# Designing a minibinder for a PTS EIIB domain

A methionine on one of the target's strands lies at the heart of this site, with a valine and a pair of arginines nearby. The target is a PTS EIIB type-1 domain-containing protein from Actinomycetota, and the binder is a 74-residue minibinder that meets it with helices 1 and 3. All structures and changes in binding described here come from computation, not from experiment.

Target sequence: MPTRSRCAERGTHGIGWRARCARRGKKGEPVSFREVAEQVLQGLGGKDNIKSMEPCITRIRVQLNDPSKLDEGALKQAGAHGVMKMGGAIQVVMGTQSDNIEAEIRRVMDES

Starting binder: LRELMRRTHRIIMRYFAIKNEPRYSKRAVRRLLRETEMLLRRVEARMYEGSPALADMRMNLTYIRNMLRRMLAQ

Co-folded model of the target and the binder:
């Protein structure tokens, strides 16, 4: 079943008004995985708060040293659909890009 | 196995779609709960296969089932 916002994707005929009107979000540029990874890492409480992390298809599994530092709102603003909290284990639901985002988080943590 | 994984992912995404609504419909919650319980039974029936994917699906579906039940009890 196609579920599409046609207004946000239209920009064909009548270029002037559509280029101005339809794109309040990103102007065709993807949010970089680096930017998302930095936001997710911050929402997890920083690299010192991460005990372990692994990708799981549409989710990122994380164990946190201090779960109270988890900022679910910040994760949702970074694009997460939400989190599943299973005791000390957290799964951040990022969707189909979870592997790419998790890999970039590791890069950010290693560079810091 | 791929079919079960696809349905599990869909349930996870639908759960968050409902949960993220300011006022969610209890009818939608009940419908998703029934679907979650049905899929959980199918996953549990195949646990003897020893697949890590089946174990992951059971864990996630159990979590969502419990959360949906709590949403209905409120």
């Amino acid at each position: 079943m196609p579920t599409r916002s046609r207004c946000a994707e239209r920009g064909t005929h009548g270029i002037g008004w559509r280029a101005r009107c339809a794109r309040r979000g990103k102007k065709g540029e993807p949010v970089s995985f680096r930017e998302v990874a930095e936001q997710v890492l911050q929402g997890l409480g920083g690299k010192d708060n991460i005990k372990s992390m692994e990708p799981c298809i549409t989710r990122i599994r994380v164990q946190l040293n201090d779960p109270s530092k988890l900022d679910e709102g910040a994760l949702k603003q970074a694009g997460a659909h939400g989190v599943m909290k299973m005791g000390g284990a957290i799964q951040v639901v990022m969707g189909t890009q979870s592997d790419n985002i998790e890999a970039e988080i590791r890069r950010v943590m290693d560079e810091s | 196995l791929r079919e079960l994984m696809r349905r599990t992912h869909r349930i996870i995404m639908r759960y968050f779609a409902i949960k993220n609504e300011p006022r969610y419909s209890k009818r939608a919650v009940r419908r998703l709960l029934r679907e979650t319980e049905m899929l959980l039974r199918r996953v549990e029936a195949r646990m003897y296969e020893g697949s890590p994917a089946l174990a992951d699906m059971r864990m996630n579906l159990t979590y969502i089932r419990n959360m949906l039940r709590r949403m209905l009890a409120q």

Each variant is built on, and compared with, the parent sequence, meaning the best design so far. Edits are always in the binder.

## The surface around target M84

Problem: What follows from I to V at position 12, M to A at position 13 and Y to F at position 63?

Solution: The result is a large predicted loss. In the parent sequence, binder I12 rests against target R59, M84 and V93, binder M13 against target H81, and binder Y63 against target M84 and M86. The variant has no reliable placement. All three side chains shrink, which may loosen the fit, but no single edit can be blamed.

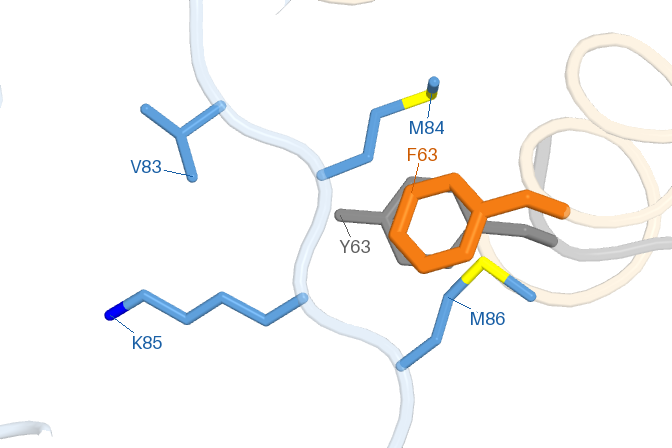
Y to F at position 63 near target M84 and M86, with the old side chain gray, the new one orange and target residues blue. Only one of the repeated predictions is pictured each time, with dashes for its possible hydrogen bonds; the discussion ignores those that don't recur across predictions.

Problem: How does the binder fare with I to V at position 12, F to H at position 16 and N to K at position 60?

Solution: Predicted binding falls steeply. Binder F16 originally covers target H81, G82, V83, M84 and V93, while binder N60 hydrogen-bonds to target Q91. The variant finds no convincing pose. Histidine is more polar than phenylalanine, and lysine brings positive charge toward the target's arginines; either could contribute, as could the smaller valine.

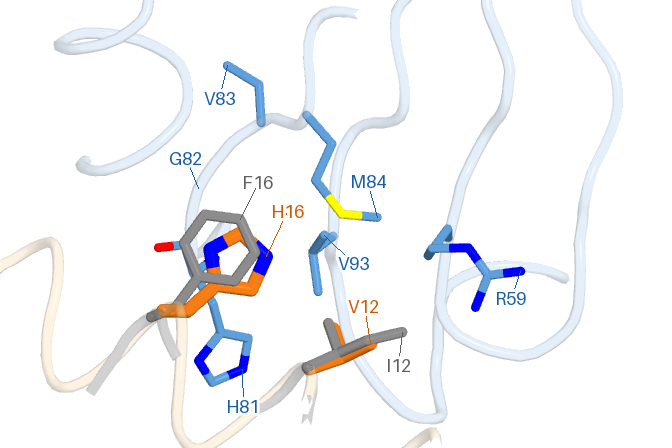
F to H at position 16 and I to V at position 12 near target R59, H81, M84 and V93, with the variant laid onto the parent's pose.

Problem: What does F to A at position 16 do alone?

Solution: It causes a large predicted loss, and the complex can no longer be modelled with confidence. Alanine's methyl group probably cannot cover the surface that the ring occupies, from target H81 across to M84 and V93.

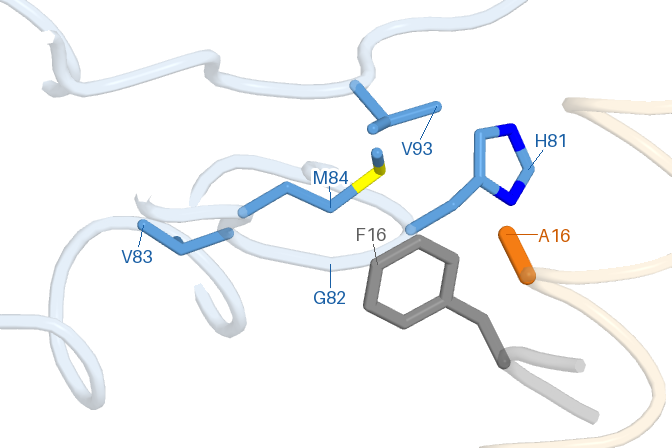
F to A at position 16 beside target H81, G82, V83, M84 and V93.

Problem: And Y to R at position 63, on helix 3?

Solution: Here the predicted loss is large, with no dependable pose. Binder Y63 lies against target M84 and M86, and methionine side chains pair well with aromatic rings. A flexible, charged arginine seems a poor substitute on that greasy surface.

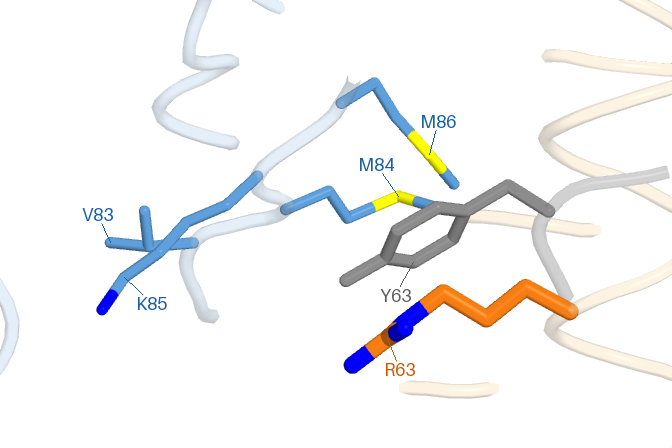
Y to R at position 63 beside target M84, K85 and M86.

## The polar border

Problem: What is the effect of M to E at position 59?

Solution: Predicted binding is essentially unchanged, so the edit is not kept. The glutamate touches target M86 as the methionine does and adds a salt bridge to target R61, while binder M5 picks up target I57. An exposed salt bridge may barely repay the cost of displacing water.

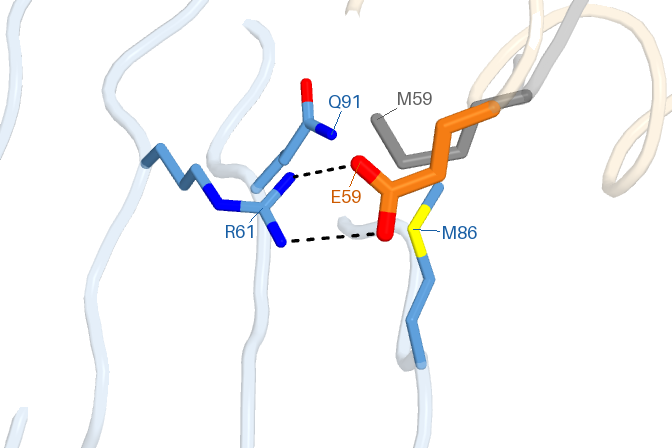
M to E at position 59 near target R61, M86 and Q91.

Problem: What comes of H to T at position 9, D to V at position 56 and Y to F at position 63?

Solution: There is no clear predicted gain or loss, though the binder sits differently. Position 9 trades target T58 for a hydrogen bond to H81. Position 56 gives up salt bridges to target R59 and R61 and meets V36, G79 and M94, and position 63 leaves the target methionines for T96. This says little about these edits in the original pose, and the parent sequence stays.

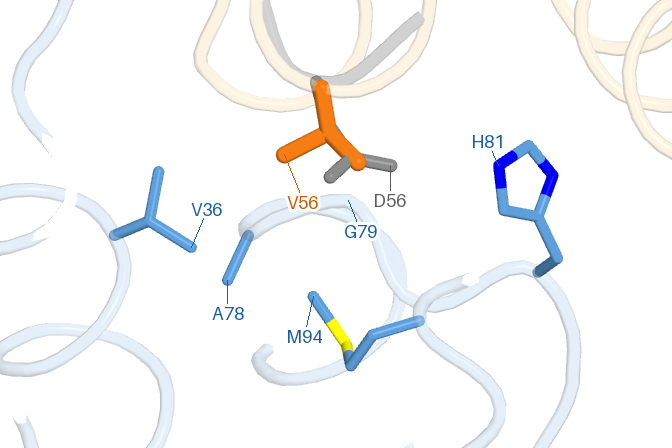
D to V at position 56 near target V36, G79 and M94, with the old binder laid onto the new pose.

Problem: How do H to T at position 9, F to M at position 16 and N to Q at position 20 perform together?

Solution: They bring a predicted loss, and the variant's placement is uncertain. In the parent sequence, binder H9 hydrogen-bonds to target T58, and binder N20 to target K76 and the backbone of H81. Changing the reach of both may disturb those bonds, and methionine lacks the flat face of binder F16. These effects cannot be separated.

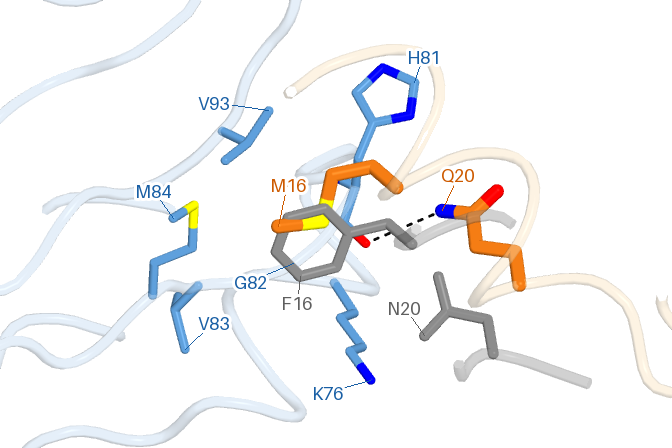
F to M at position 16 and N to Q at position 20 near target K76, H81, M84 and V93.

## Target R59, R61 and their neighbors

Problem: What happens with H to D at position 9, N to E at position 60 and T to I at position 62?

Solution: A large predicted gain makes this variant the parent sequence. Binder D9 keeps the contact and hydrogen bond with target T58, adds a bond to its backbone, touches I57 and forms a salt bridge with R59. Binder E60 retains the hydrogen bond to target Q91, lies against M84 and Q91, and pairs with both R59 and R61. Binder I62 makes no lasting contact. Elsewhere, binder M13 reaches target T58, and binder D56 lets go of target R59. The two acids meeting arginines plausibly explain the gain, though no edit is tested alone.

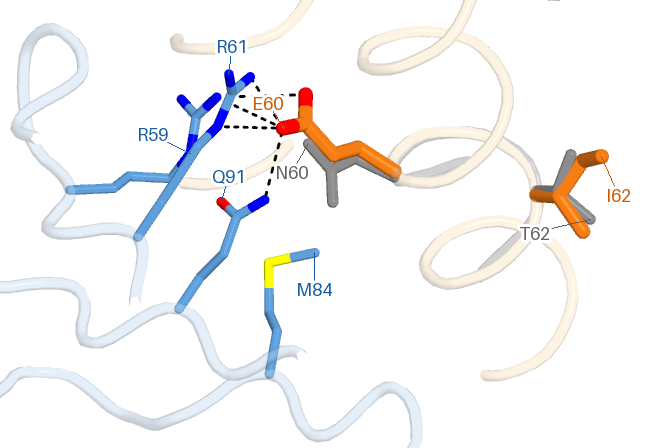
N to E at position 60 and T to I at position 62, with target R59, R61, M84 and Q91 drawn and the old binder laid onto the new pose.

Problem: What does E to F at position 60 do to this parent sequence?

Solution: It produces a large predicted loss. The ring contacts target R59, M84, M86 and Q91, but the glutamate's salt bridges and hydrogen bond vanish. The pose shifts: binder D9 loses its backbone bond to target T58, and binder I12 leaves target R59 and M84. Binder D56 regains target R59, yet neither that nor the new packing appears to compensate.

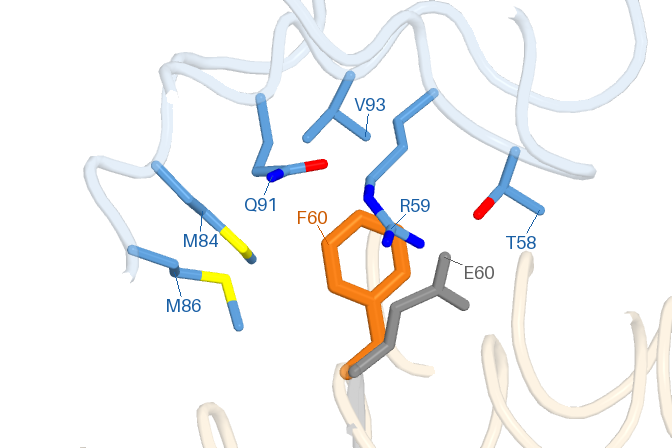
E to F at position 60 among target R59, M84, M86 and Q91, with the old binder laid onto the new pose.

Problem: How does Y to I at position 63 turn out?

Solution: The predicted loss is large, and no trustworthy pose remains. Isoleucine is hydrophobic, but shorter than tyrosine and branched near the backbone. Taken with the arginine variant, this suggests that target M84 and M86 favor a ring's reach and flat shape.

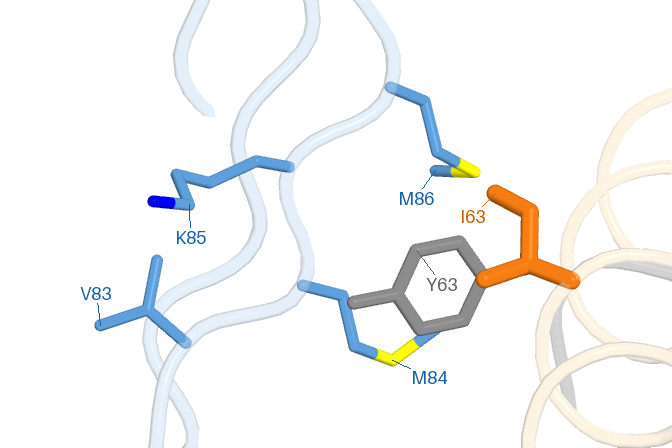
Y to I at position 63 beside target M84 and M86, with the variant laid onto the parent's pose.

Problem: What results from R to D at position 2, F to T at position 16 and E to V at position 60?

Solution: Predicted binding drops sharply. Position 2 has no stable contact either way. Binder T16 keeps target H81 and V93 but loses G82 and M84. Binder V60 touches only target M84, and binder D9 loses its salt bridge to target R59. Binder D56 picks up target R59 and Q91, apparently to little avail. Lost packing and lost charge pairing may both contribute.

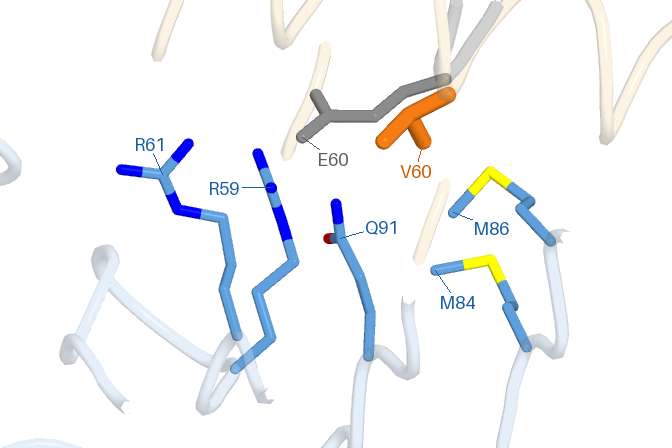
E to V at position 60 near target R59, R61, M84 and Q91.

Problem: What about D to E at position 9, N to Q at position 20 and I to T at position 64?

Solution: The variant suffers a large predicted loss. Binder E9 keeps the aspartate's hydrogen bonds and salt bridge, losing only its packing against target T58. Binder Q20 still bonds to the backbone of target H81, and position 64 grazes target M84 before and after. Such small contact changes do not explain the size of the loss.

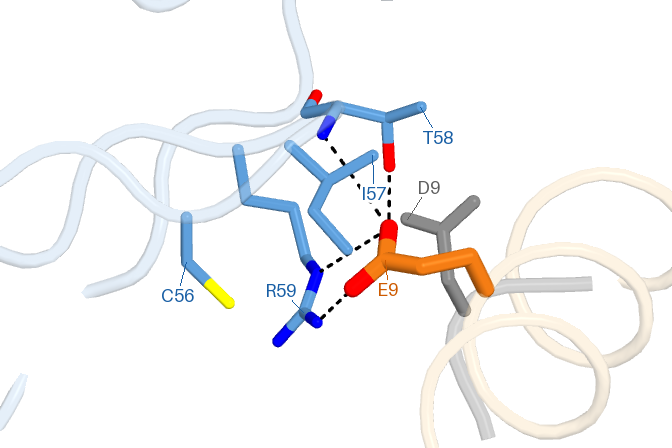
D to E at position 9 beside target C56, I57, T58 and R59.

## The outer helix positions and the arginine pair

Problem: What is the outcome of R to E at position 70, late in helix 3?

Solution: It gives a predicted gain and joins the parent sequence. Neither side chain touches the target consistently, so contacts offer no explanation. One possibility is that a less positive binder better suits an arginine-rich target.

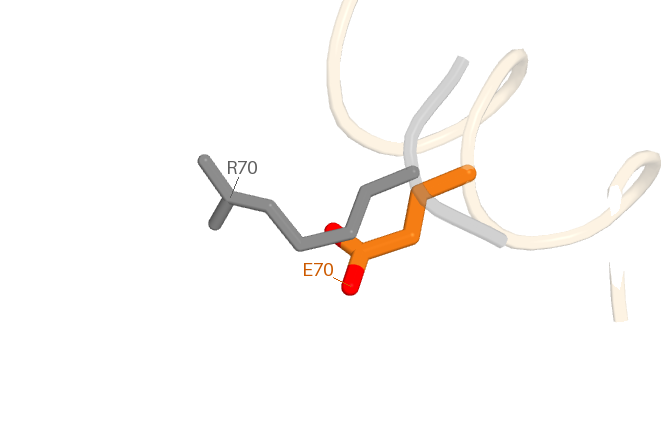
R to E at position 70, with no target residue close enough to draw.

Problem: How does E to M at position 60 compare?

Solution: A large predicted loss follows. Methionine lies against target R59, M84 and M86, but forms neither the glutamate's salt bridges nor its bond to Q91. Binder D9 also loses its pairing with target R59, although binder D56 regains one. Similar length and flexibility seem insufficient without the charge.

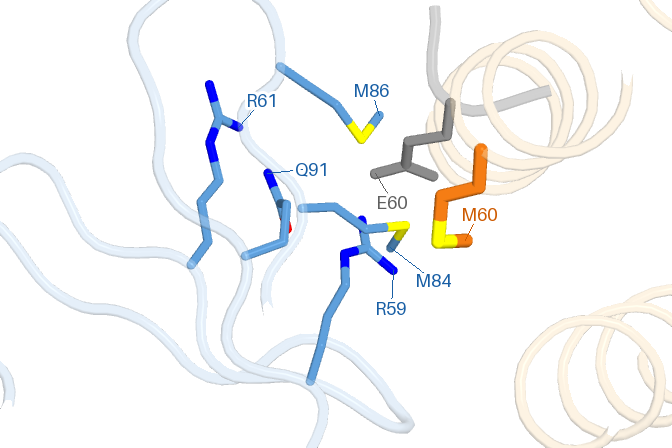
E to M at position 60 near target R59, R61, M84, M86 and Q91.

Problem: What does M to W at position 5, early in helix 1, achieve?

Solution: The outcome is a predicted loss. Binder M5 rests on target C7, whereas tryptophan loses that contact and only brushes target I57. The rigid ring may fit poorly between these loop residues.

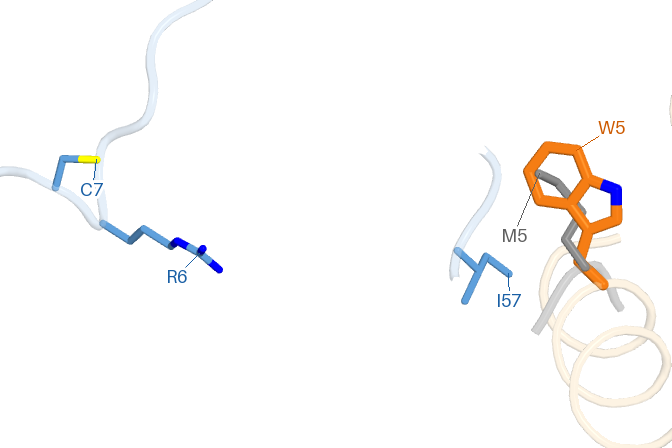
M to W at position 5 near target R6, C7 and I57.

Problem: What follows from E to Y at position 60?

Solution: This edit carries a large predicted loss. Tyrosine touches target M84, M86 and Q91 and preserves a hydrogen bond to Q91, but both salt bridges go. Binder D9 also loses its backbone bond to target T58. Keeping the Q91 bond is not enough, which points to the arginine pairing as the glutamate's main contribution.

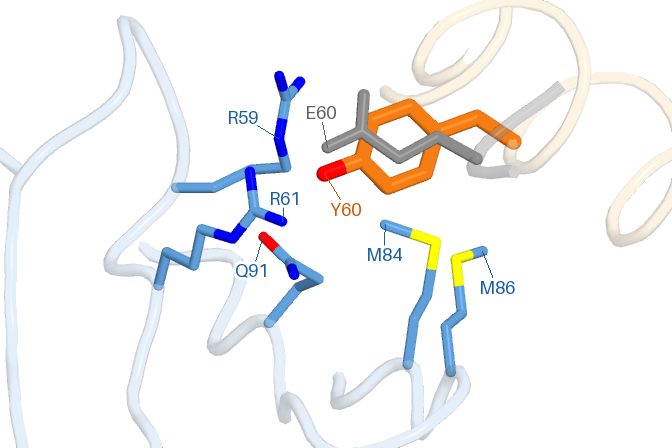
E to Y at position 60 near target R59, R61, M84, M86 and Q91.

Problem: What does M to E at position 59 do in the current parent sequence?

Solution: Predicted binding holds level, and the edit is left out. Both side chains merely skim target M86. The salt bridge to target R61 seen in the earlier variant is absent, perhaps because binder D56 and E60 already engage that arginine.

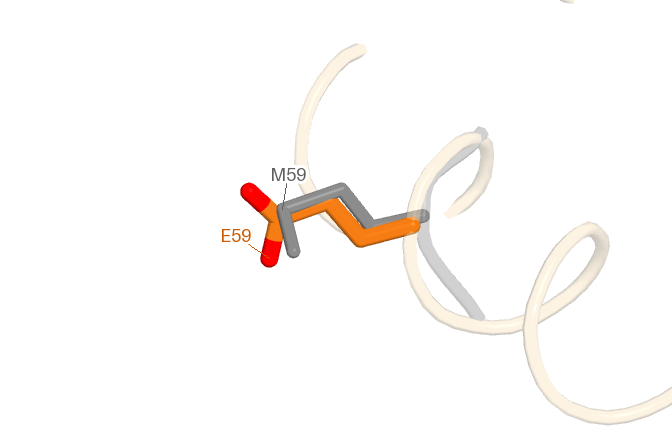
M to E at position 59, with no target residue close enough to draw.

## What this target wants

The best design carries H to D at position 9, N to E at position 60, T to I at position 62 and R to E at position 70. It shows a large predicted gain over the start, with a confidently modelled interface.

Final binder: LRELMRRTDRIIMRYFAIKNEPRYSKRAVRRLLRETEMLLRRVEARMYEGSPALADMRMELIYIRNMLREMLAQ

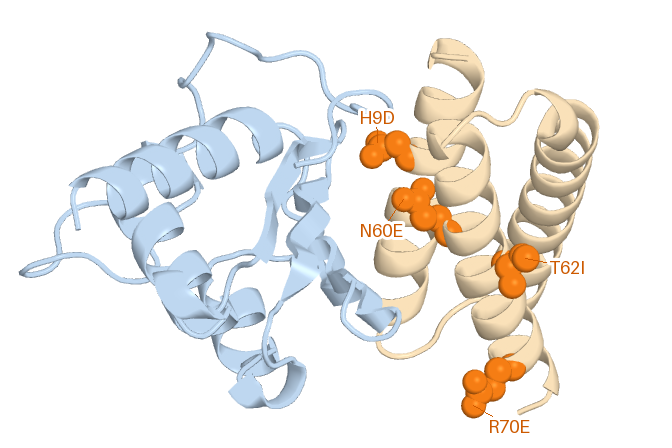
The final complex, with the target pale blue, the binder pale orange and side chains that differ from the start as orange spheres.

The predictions favor a hydrophobic center with acids beside it. Binder F16 covers target H81, G82, M84 and V93, and binder Y63 lies on target M84 and M86; both positions appear to need a large aromatic side chain. Binder I12, M13 and I64 add packing, though none is tested alone.

The strongest charge preference is for glutamate at binder position 60, which joins target R59, R61 and Q91. Aspartate at binder position 9 links target T58 and R59, and binder D56 pairs with target R61. Farther out, the predictions prefer methionine to tryptophan at binder position 5 and glutamate to arginine at position 70, while position 59 accepts methionine or glutamate equally.

The predictions argue against shrinking binder F16, putting arginine or isoleucine in place of binder Y63, and trading binder E60 for a hydrophobic or aromatic residue, even one that adds packing.